# Nanobody substitutions at the interface with a PqqD family protein

The target is a PqqD family protein from Hyphomicrobiales, possibly one domain of it, and the binder is a 116-residue nanobody.

Target sequence: MDSAARIRQANNQVSCDLDEETVILHLENSLYYGTDRVGACIWEALRRPARIDDICAAVMERFEVDEDRCRADVAKFLDRLRAAGLLDVIA

Starting nanobody: EVQLVESGGGLVQAGGSLRLSCAASGSVSSDDAMGWYRQAPGKQRVVVASITSVYFTEYSNSVKGRFTISRDNAKNTVYLQMNSLKPEDTAVYYCWLQNTRGNEYWGQGTQVTVSS

Predicted complex (target, then binder):
């Protein structure tokens, strides 16, 4: 994922919070997805277009994690969201 | 090389429960995705549930609220708790693993039969 790219939640889903976790229903493929508390933080940061640095900053504000670990985990999580068709990339 | 060994399938009455287990061995990592697919007679193999190291879970809507996937990273083992089973859950259930390079591995499958 290009660090300058802006990304956000795709439009083809609805989501809600459930005890600090998030459930995401994909409207087109009959699948739903769950996250833990960190994943919920990442997902919330994607309500508006954001860069990966912005997402990492949001995670580090709420959780004790160093920057290198945070960036690696955020990148992996974003890759899973993209593979599930849950991200829009904005130029 | 990855080997996947499933267990826990069988015959159960509608409304009953089963717990599937799948142990992974060989060149496995806690970063690998693991999960379960199923194939009913005459149908394509479809995802039931999956889980990753960052605890991103995926479920078919058809099992919503009834099935729960979990993972023991120390044992490289994934579990599927299946509650409130229905006859339409009858299928061969396959353990699945995808490594970080995208290669997929499959178990031999375990039969789950739900009688009405």
């Amino acid at each position: 994922m290009d660090s300058a790219a802006r990304i956000r939640q795709a439009n083809n889903q609805v989501s809600c919070d459930l005890d600090e976790e998030t459930v995401i229903l994909h409207l087109e493929n009959s699948l739903y997805y769950g996250t833990d508390r960190v994943g919920a933080c990442i997902w919330e940061a994607l309500r508006r277009p954001a860069r990966i640095d912005d997402i990492c900053a949001a995670v580090m504000e709420r959780f004790e994690v160093d920057e290198d670990r945070c960036r690696a985990d955020v990148a992996k999580f974003l890759d899973r969201l993209r593979a599930a068709g849950l991200l829009d990339v904005i130029a | 090389e990855v080997q996947l060994v499933e267990s826990g399938g069988g015959l159960v009455q509608a409304g009953g429960s089963l717990r599937l287990s799948c142990a992974a061995s060989g060149s496995v990592s806690s970063d690998d995705a693991m999960g379960w697919y199923r194939q009913a007679p005459g149908k394509q193999r479809v995802v039931v549930a999956s889980i990753t190291s960052v605890y991103f879970t995926e479920y078919s809507n058809s099992v919503k609220g009834r099935f729960t996937i979990s993972r023991d990273n120390a044992k490289n083992t994934v579990y599927l708790q299946m509650n409130s089973l229905k006859p339409e859950d009858t299928a061969v259930y396959y353990c699945w693993l995808q490594n970080t390079r995208g290669n997929e591995y499959w178990g031999q499958g375990t039969q789950v039969t739900v009688s009405s």

Numbering is sequential along each chain and follows no antibody scheme. Every structure and effect on binding described here is a computed prediction, not a measurement.

The starting design lies with CDR2 along a target strand. Its Thr57 and Tyr59 form backbone hydrogen bonds with target Gly34 and Tyr32, and framework Asn61 continues the pairing at target Ser30. Nanobody Phe56 sits between the strand's Tyr33 and a target helix bearing Phe77, Arg80 and Leu81. From CDR1, Asp31 forms a salt bridge with Lys76 of that helix.

All substitutions are in the nanobody. Each mutant is made from, and compared with, the current lead, meaning the best design so far.

## The CDR2 strand and its neighbors

Tyr55Trp with Thr57Ser is strongly disfavored by the calculation. In the lead, Tyr55 rests against target Asp36 and Thr57 bonds to the backbone of target Gly34, but the mutant cannot be placed reliably. Tryptophan adds bulk and serine lacks the branching that suits a strand, so either could be responsible.

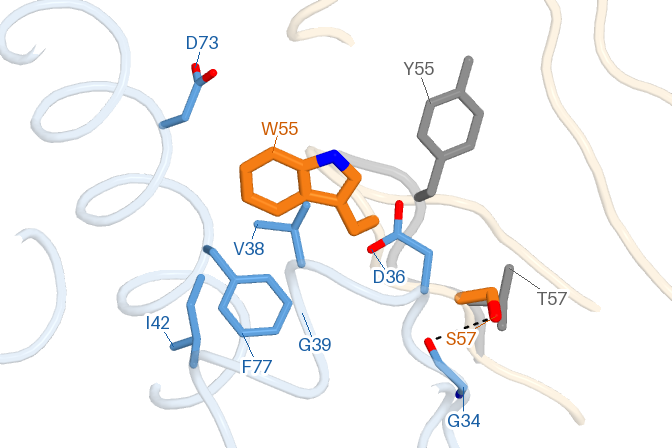
Tyr55Trp and Thr57Ser near target Gly34, Asp36 and Phe77, with old side chains in gray, new ones in orange and target residues in blue. The close-ups each come from a single predicted structure, whose polar contacts are dashed; the text follows the consensus of the predictions, so the two can differ.

Tyr55Pro with Phe56Leu is also heavily disfavored. The binding mode becomes uncertain, leaving no trustworthy replacement for the contacts with target Asp36, Tyr33 and the helix. Leucine keeps position 56 hydrophobic, whereas proline removes a backbone NH and restricts the loop, making it the likelier culprit.

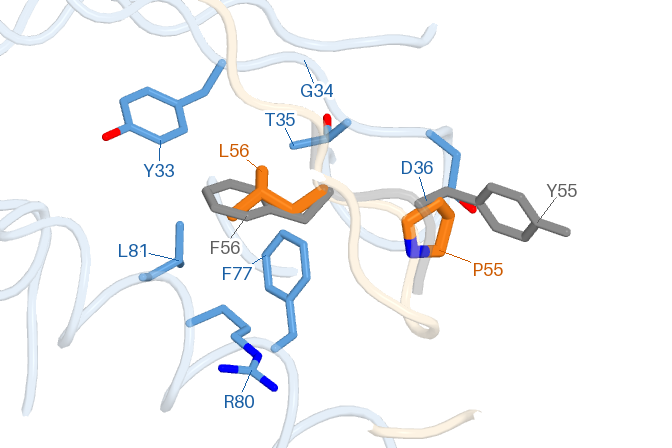
Tyr55Pro and Phe56Leu beside target Tyr33, Asp36, Phe77 and Leu81.

The calculation strongly disfavors Asp31Trp with Glu58Trp. Large rings replace the acid paired with target Lys76 and the glutamate lying over target Leu31 and Tyr33. No dependable complex emerges, so added bulk and lost charge cannot be told apart.

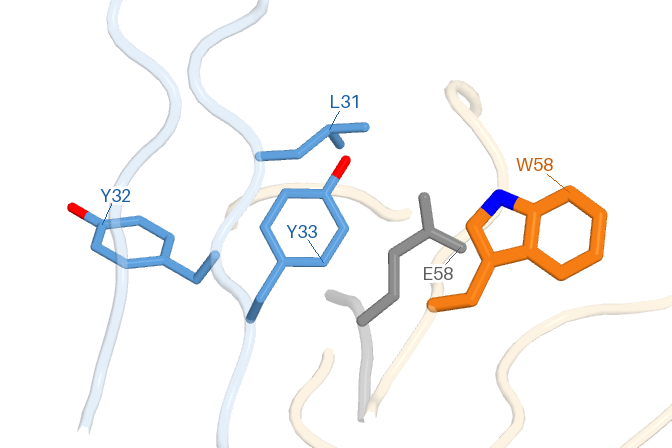
Glu58Trp beside target Leu31, Tyr32 and Tyr33.

Asp31Thr with Tyr59Phe is disfavored by a wide margin. Threonine cannot form the salt bridge to target Lys76, while phenylalanine keeps the ring that meets target Tyr32 and drops only a hydroxyl. The mutant's position is unresolved, and contacts do not explain why such modest changes cost so much.

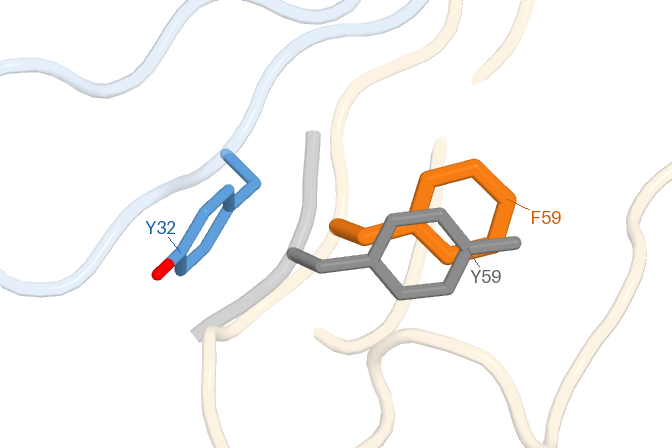
Tyr59Phe next to target Tyr32.

## The helix face and adjoining strand

Val54Thr with Gln98Glu is favored by the calculation and becomes the current lead. Position 54 trades contact with target Phe77 for contact with target Asp73, a reasonable neighbor for a polar side chain. In CDR3, Gln98 only grazes target Arg80, whereas Glu98 forms a salt bridge with it. The new charge pair is a plausible source of the gain, though Thr54 may contribute.

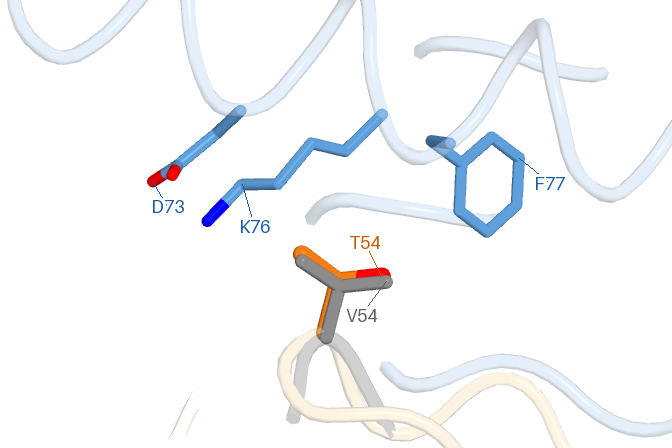
Val54Thr near target Asp73, Lys76 and Phe77.

Phe56Tyr with Tyr59Phe is strongly disfavored, and the mutant has no well-defined placement. One hydroxyl is added among the largely nonpolar surroundings of target Phe77 and Leu81, and another is removed beside target Tyr32. Burying a hydroxyl can be costly, but Tyr59Phe has already appeared in a poorly rated mutant.

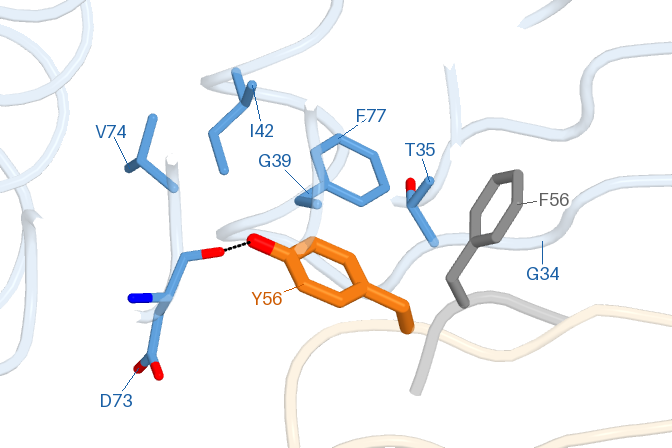
Phe56Tyr with target Gly34, Thr35, Ile42 and Phe77.

For Phe56Tyr with Thr57Leu, the calculation is again strongly unfavorable and gives no reliable arrangement. Leucine cannot supply the side-chain hydrogen bond from Thr57 to the backbone of target Gly34. The recurrence of Tyr56 suggests that its hydroxyl is unwelcome, although it is never tested alone.

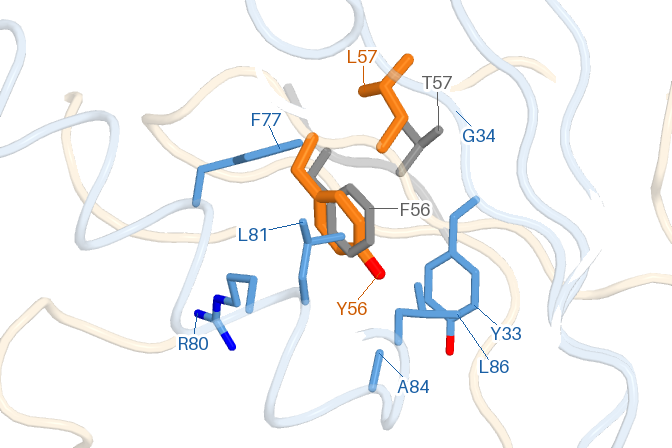
Phe56Tyr and Thr57Leu near target Tyr33, Gly34, Phe77 and Leu81.

Tyr55Met with Phe56Asp is heavily disfavored. Methionine replaces the ring beside target Asp36, and aspartate brings a charge to the hydrophobic patch at target Phe77 and Leu81. Stripping water from that carboxylate is probably expensive, but the complex is too uncertain to confirm this.

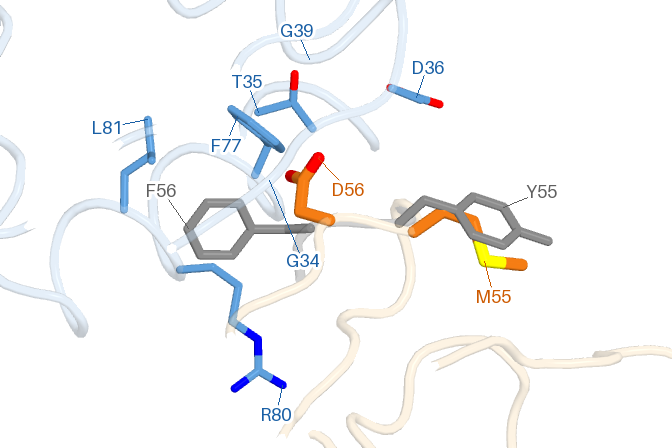
Tyr55Met and Phe56Asp laid onto the earlier design's pose, near target Asp36, Phe77, Arg80 and Leu81.

The calculation disfavors Asp31Gln with Ala33Gln. Gln31 reduces the salt bridge with target Lys76 to a hydrogen bond, while Gln33 bonds to target Arg80, which alanine hardly reaches. Nanobody Phe56 gains contact with target Thr35, and nanobody Tyr55 loses target Asp36. The new interactions apparently fail to repay those given up.

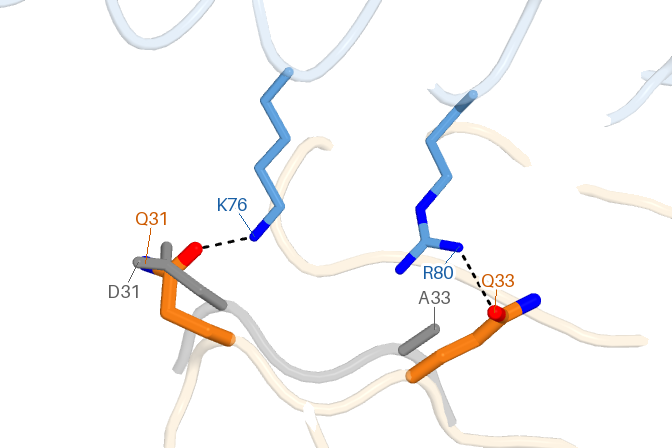
Asp31Gln and Ala33Gln facing target Lys76 and Arg80.

Thr52Leu with Phe56Leu is favored, and both substitutions enter the current lead. Leu52 keeps threonine's contact with target Arg80, adds a backbone hydrogen bond to it and reaches target Tyr33. Leu56 gives up Arg80 but stays against target Tyr33, Phe77 and Leu81. The leucines may share this surface better than the old pair did. Nanobody Asp31 also gains a salt bridge to target Arg69 and a backbone bond to target Lys76, while approaching the like-charged target Asp73.

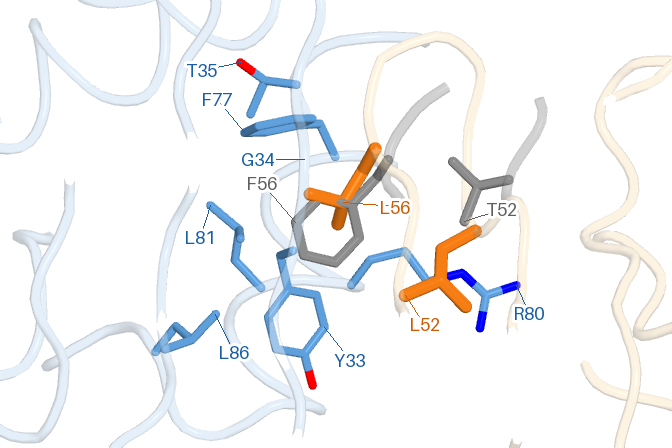
Thr52Leu and Phe56Leu among target Tyr33, Phe77, Arg80 and Leu81.

Leu56Asn with Glu98Asp is strongly disfavored by the calculation, which no longer settles on a binding mode. Asparagine is near leucine in size but offers a polar amide to target Phe77 and Leu81. Aspartate keeps the charge at position 98 but may be too short to reach target Arg80.

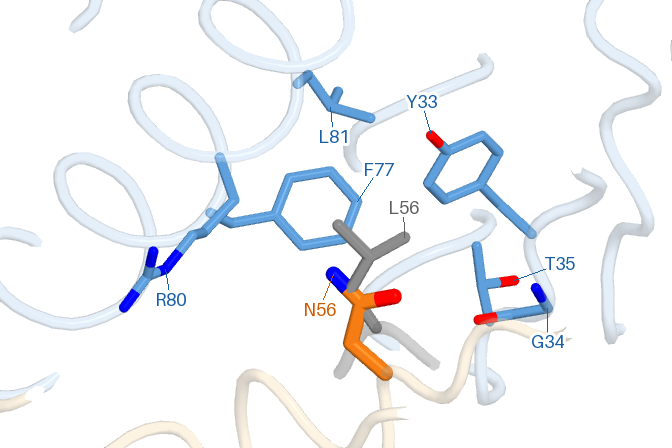
Leu56Asn laid onto the earlier design's pose, beside target Tyr33, Phe77 and Leu81.

## CDR1 and the flanks of CDR2

Asp31Gln with Tyr59Leu is disfavored. Gln31 keeps the backbone bond to target Lys76 and avoids repulsion from target Asp73, but loses the salt bridge to target Arg69. Leu59 preserves backbone pairing with target Tyr32 without the side-chain contact, and nanobody Asn61 now leans on that ring. Either loss could account for the result.

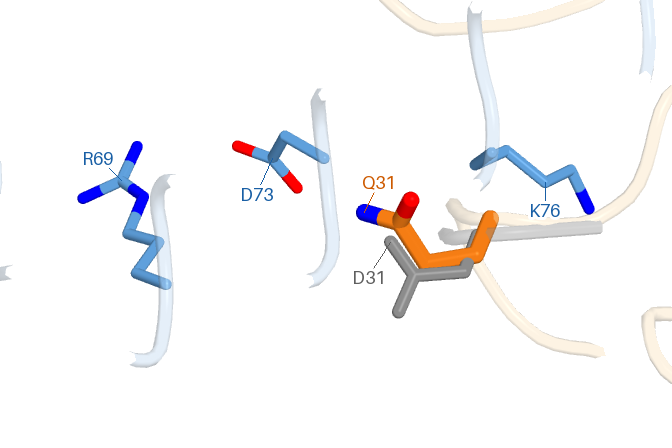
Asp31Gln near target Arg69, Asp73 and Lys76.

The calculation is indifferent to Asp31Gly with Tyr55Phe, so the lead stays. Gly31 gives up both the attraction to target Arg69 and the repulsion from target Asp73, and only brushes target Lys76. In the current lead, Tyr55 pairs backbones with target Asp36 and lies against that residue and target Val38, Gly39, Ile42, Asp73 and Phe77. Phenylalanine keeps all this, losing just the hydrogen bond to Asp73. Neither the charge at 31 nor this hydroxyl seems essential.

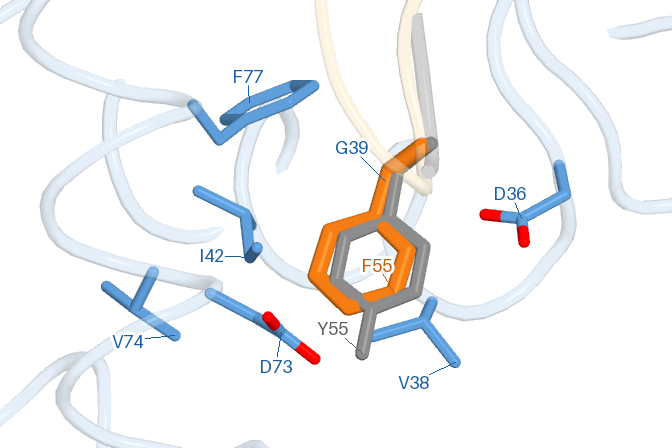
Tyr55Phe among target Asp36, Val38, Ile42, Asp73 and Phe77.

Asp32Asn with Leu52Glu is disfavored by the calculation. Position 32 has no lasting target contact before or after. Glu52 keeps leucine's interactions with target Arg80 and adds a salt bridge, but loses target Tyr33, while nanobody Asp31 moves away from target Arg69 and Asp73. With nanobody Glu98 already pairing with Arg80 in the lead, another acid may be worth less than hydrophobic contact.

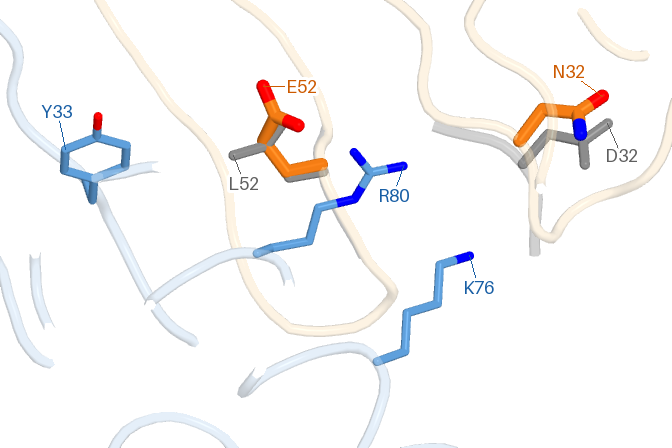
Asp32Asn and Leu52Glu with target Tyr33, Lys76 and Arg80.

Tyr55Thr with Asn103Arg is neither favored nor disfavored, and is not kept. Thr55 retains the backbone pairing and contact with target Asp36, Val38 and Phe77, but gives up target Gly39, Ile42 and Asp73. Position 103 in CDR3 engages the target in neither form, and nanobody Asp31 no longer lies close to target Asp73. The large ring at 55 appears dispensable.

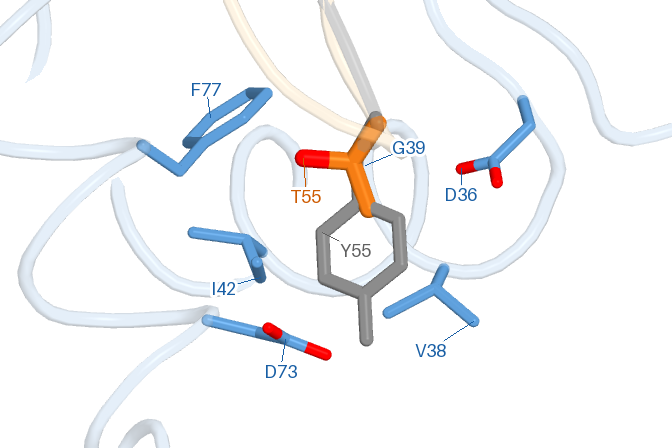
Tyr55Thr near target Asp36, Val38, Ile42 and Phe77.

The calculation strongly disfavors Leu52Trp with Tyr59His. His59 preserves both kinds of contact with target Tyr32. Trp52 still touches target Arg80 but loses the backbone bond to it and the contact with target Tyr33. Nanobody Asp31, Ser53 and Tyr55 also draw away from target Asp73, Lys76 and Gly39, respectively, suggesting that the bulky indole displaces the loops.

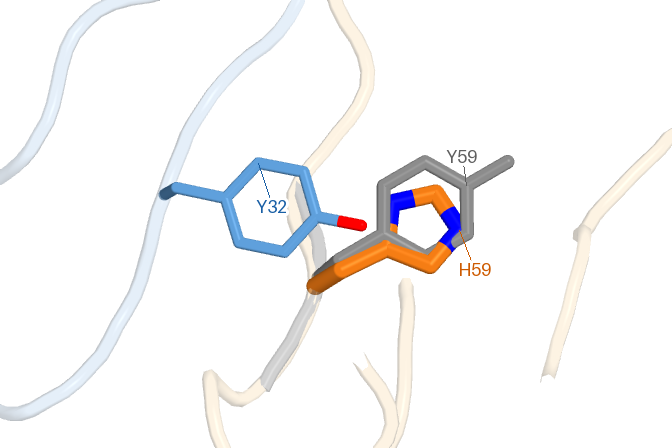
Tyr59His beside target Tyr32.

Asp31Ala with Ser53Lys is heavily disfavored. Asp31 and Ser53 both meet target Lys76 in the lead, but neither replacement holds any target contact, and nanobody Asp32 takes up a salt bridge with that lysine. Nanobody Leu52 loses target Tyr33 and its bond to target Arg80, and nanobody Tyr55 loses target Gly39. Since glycine is tolerated at 31, repulsion between Lys53 and the basic helix is the more likely cause.

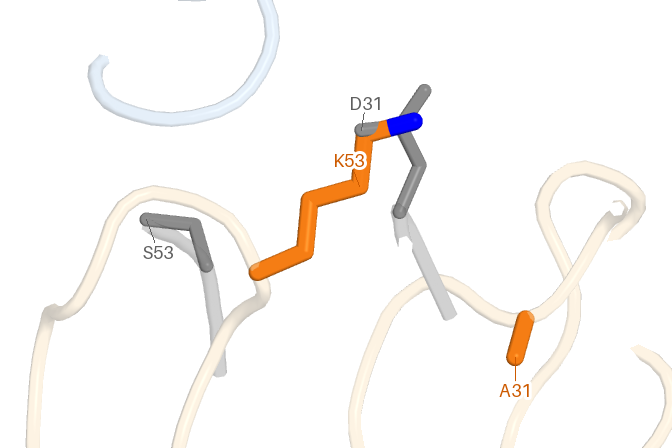
Asp31Ala and Ser53Lys, with the old binder laid onto the new pose and no target residue close enough to be drawn.

## The CDR2 tip and the CDR3 contact

Ser53Thr with Tyr55Ser is favored by the calculation and becomes the current lead. Thr53 stays against target Lys76. Ser55 sheds much of tyrosine's contact surface and its bond to target Asp73, but keeps the backbone pairing, touches target Phe77 and adds a side-chain hydrogen bond to target Asp36. Nanobody Asp31 is no longer close to target Asp73, and nanobody Leu52 loses its backbone bond to target Arg80. A well-placed hydroxyl may outweigh the ring, though the substitutions are not separated.

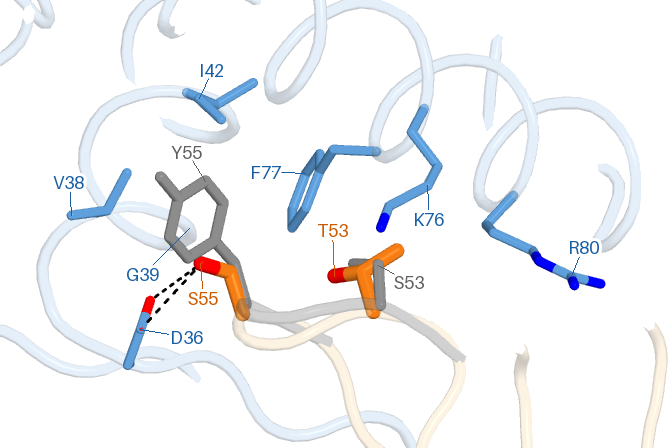
Ser53Thr and Tyr55Ser near target Asp36, Lys76, Phe77 and Arg80.

Ser55Thr with Glu98Gln is disfavored, leaving the lead unchanged. Thr55 keeps the backbone pairing and rests against target Asp36, Val38 and Phe77, but lacks serine's side-chain bond to Asp36. Gln98 makes only a hydrogen bond to target Arg80 in place of the salt bridge. Both changes undo a polar interaction gained earlier, and either may matter.

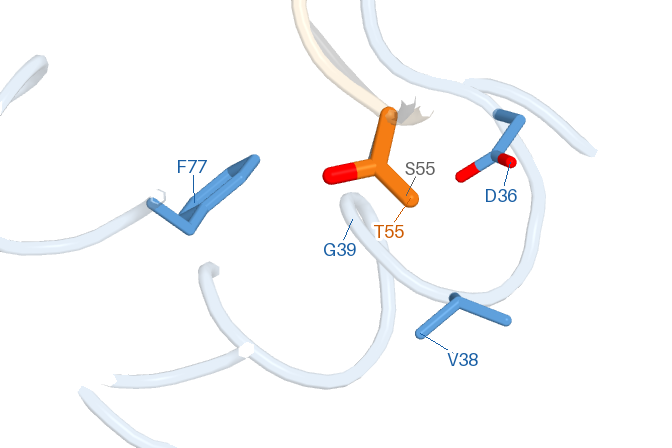
Ser55Thr beside target Asp36, Val38, Gly39 and Phe77.

## What the target wants from a binder

The best design overall carries Thr52Leu, Ser53Thr, Val54Thr, Tyr55Ser, Phe56Leu and Gln98Glu. The calculation strongly favors it over the start and predicts its interface with confidence.

Final nanobody: EVQLVESGGGLVQAGGSLRLSCAASGSVSSDDAMGWYRQAPGKQRVVVASILTTSLTEYSNSVKGRFTISRDNAKNTVYLQMNSLKPEDTAVYYCWLENTRGNEYWGQGTQVTVSS

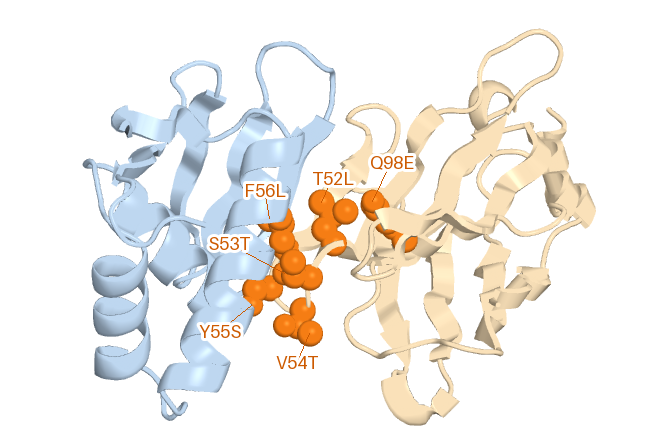
The whole final complex, with the target in pale blue, the nanobody in pale orange and side chains that differ from the start as orange spheres.

The predictions favor backbone pairing along the target's Ser30 to Asp36 stretch, through nanobody positions 55, 57, 59 and 61. Thr57, Glu58 and Tyr59 are best retained, as every mutant altering them is disfavored, though always alongside another substitution.

On the patch formed by target Tyr33, Phe77, Leu81 and the stalk of Arg80, the calculation prefers medium-sized hydrophobic side chains, with leucine at both 52 and 56. Around it, the favored residues are serine at 55 to bond with target Asp36, threonine at 53 against target Lys76, and glutamate at 98 to pair with target Arg80. Nanobody Asp31 bridges to target Lys76 in the final model, but its partner varies and glycine is tolerated there in an earlier lead.

Because substitutions come in pairs, the cautions are inferences. The predictions argue against polar or charged groups at 56, tryptophan or glutamate at 52, proline or tryptophan at 55, lysine at 53 facing the basic helix, and shortening or neutralizing Glu98.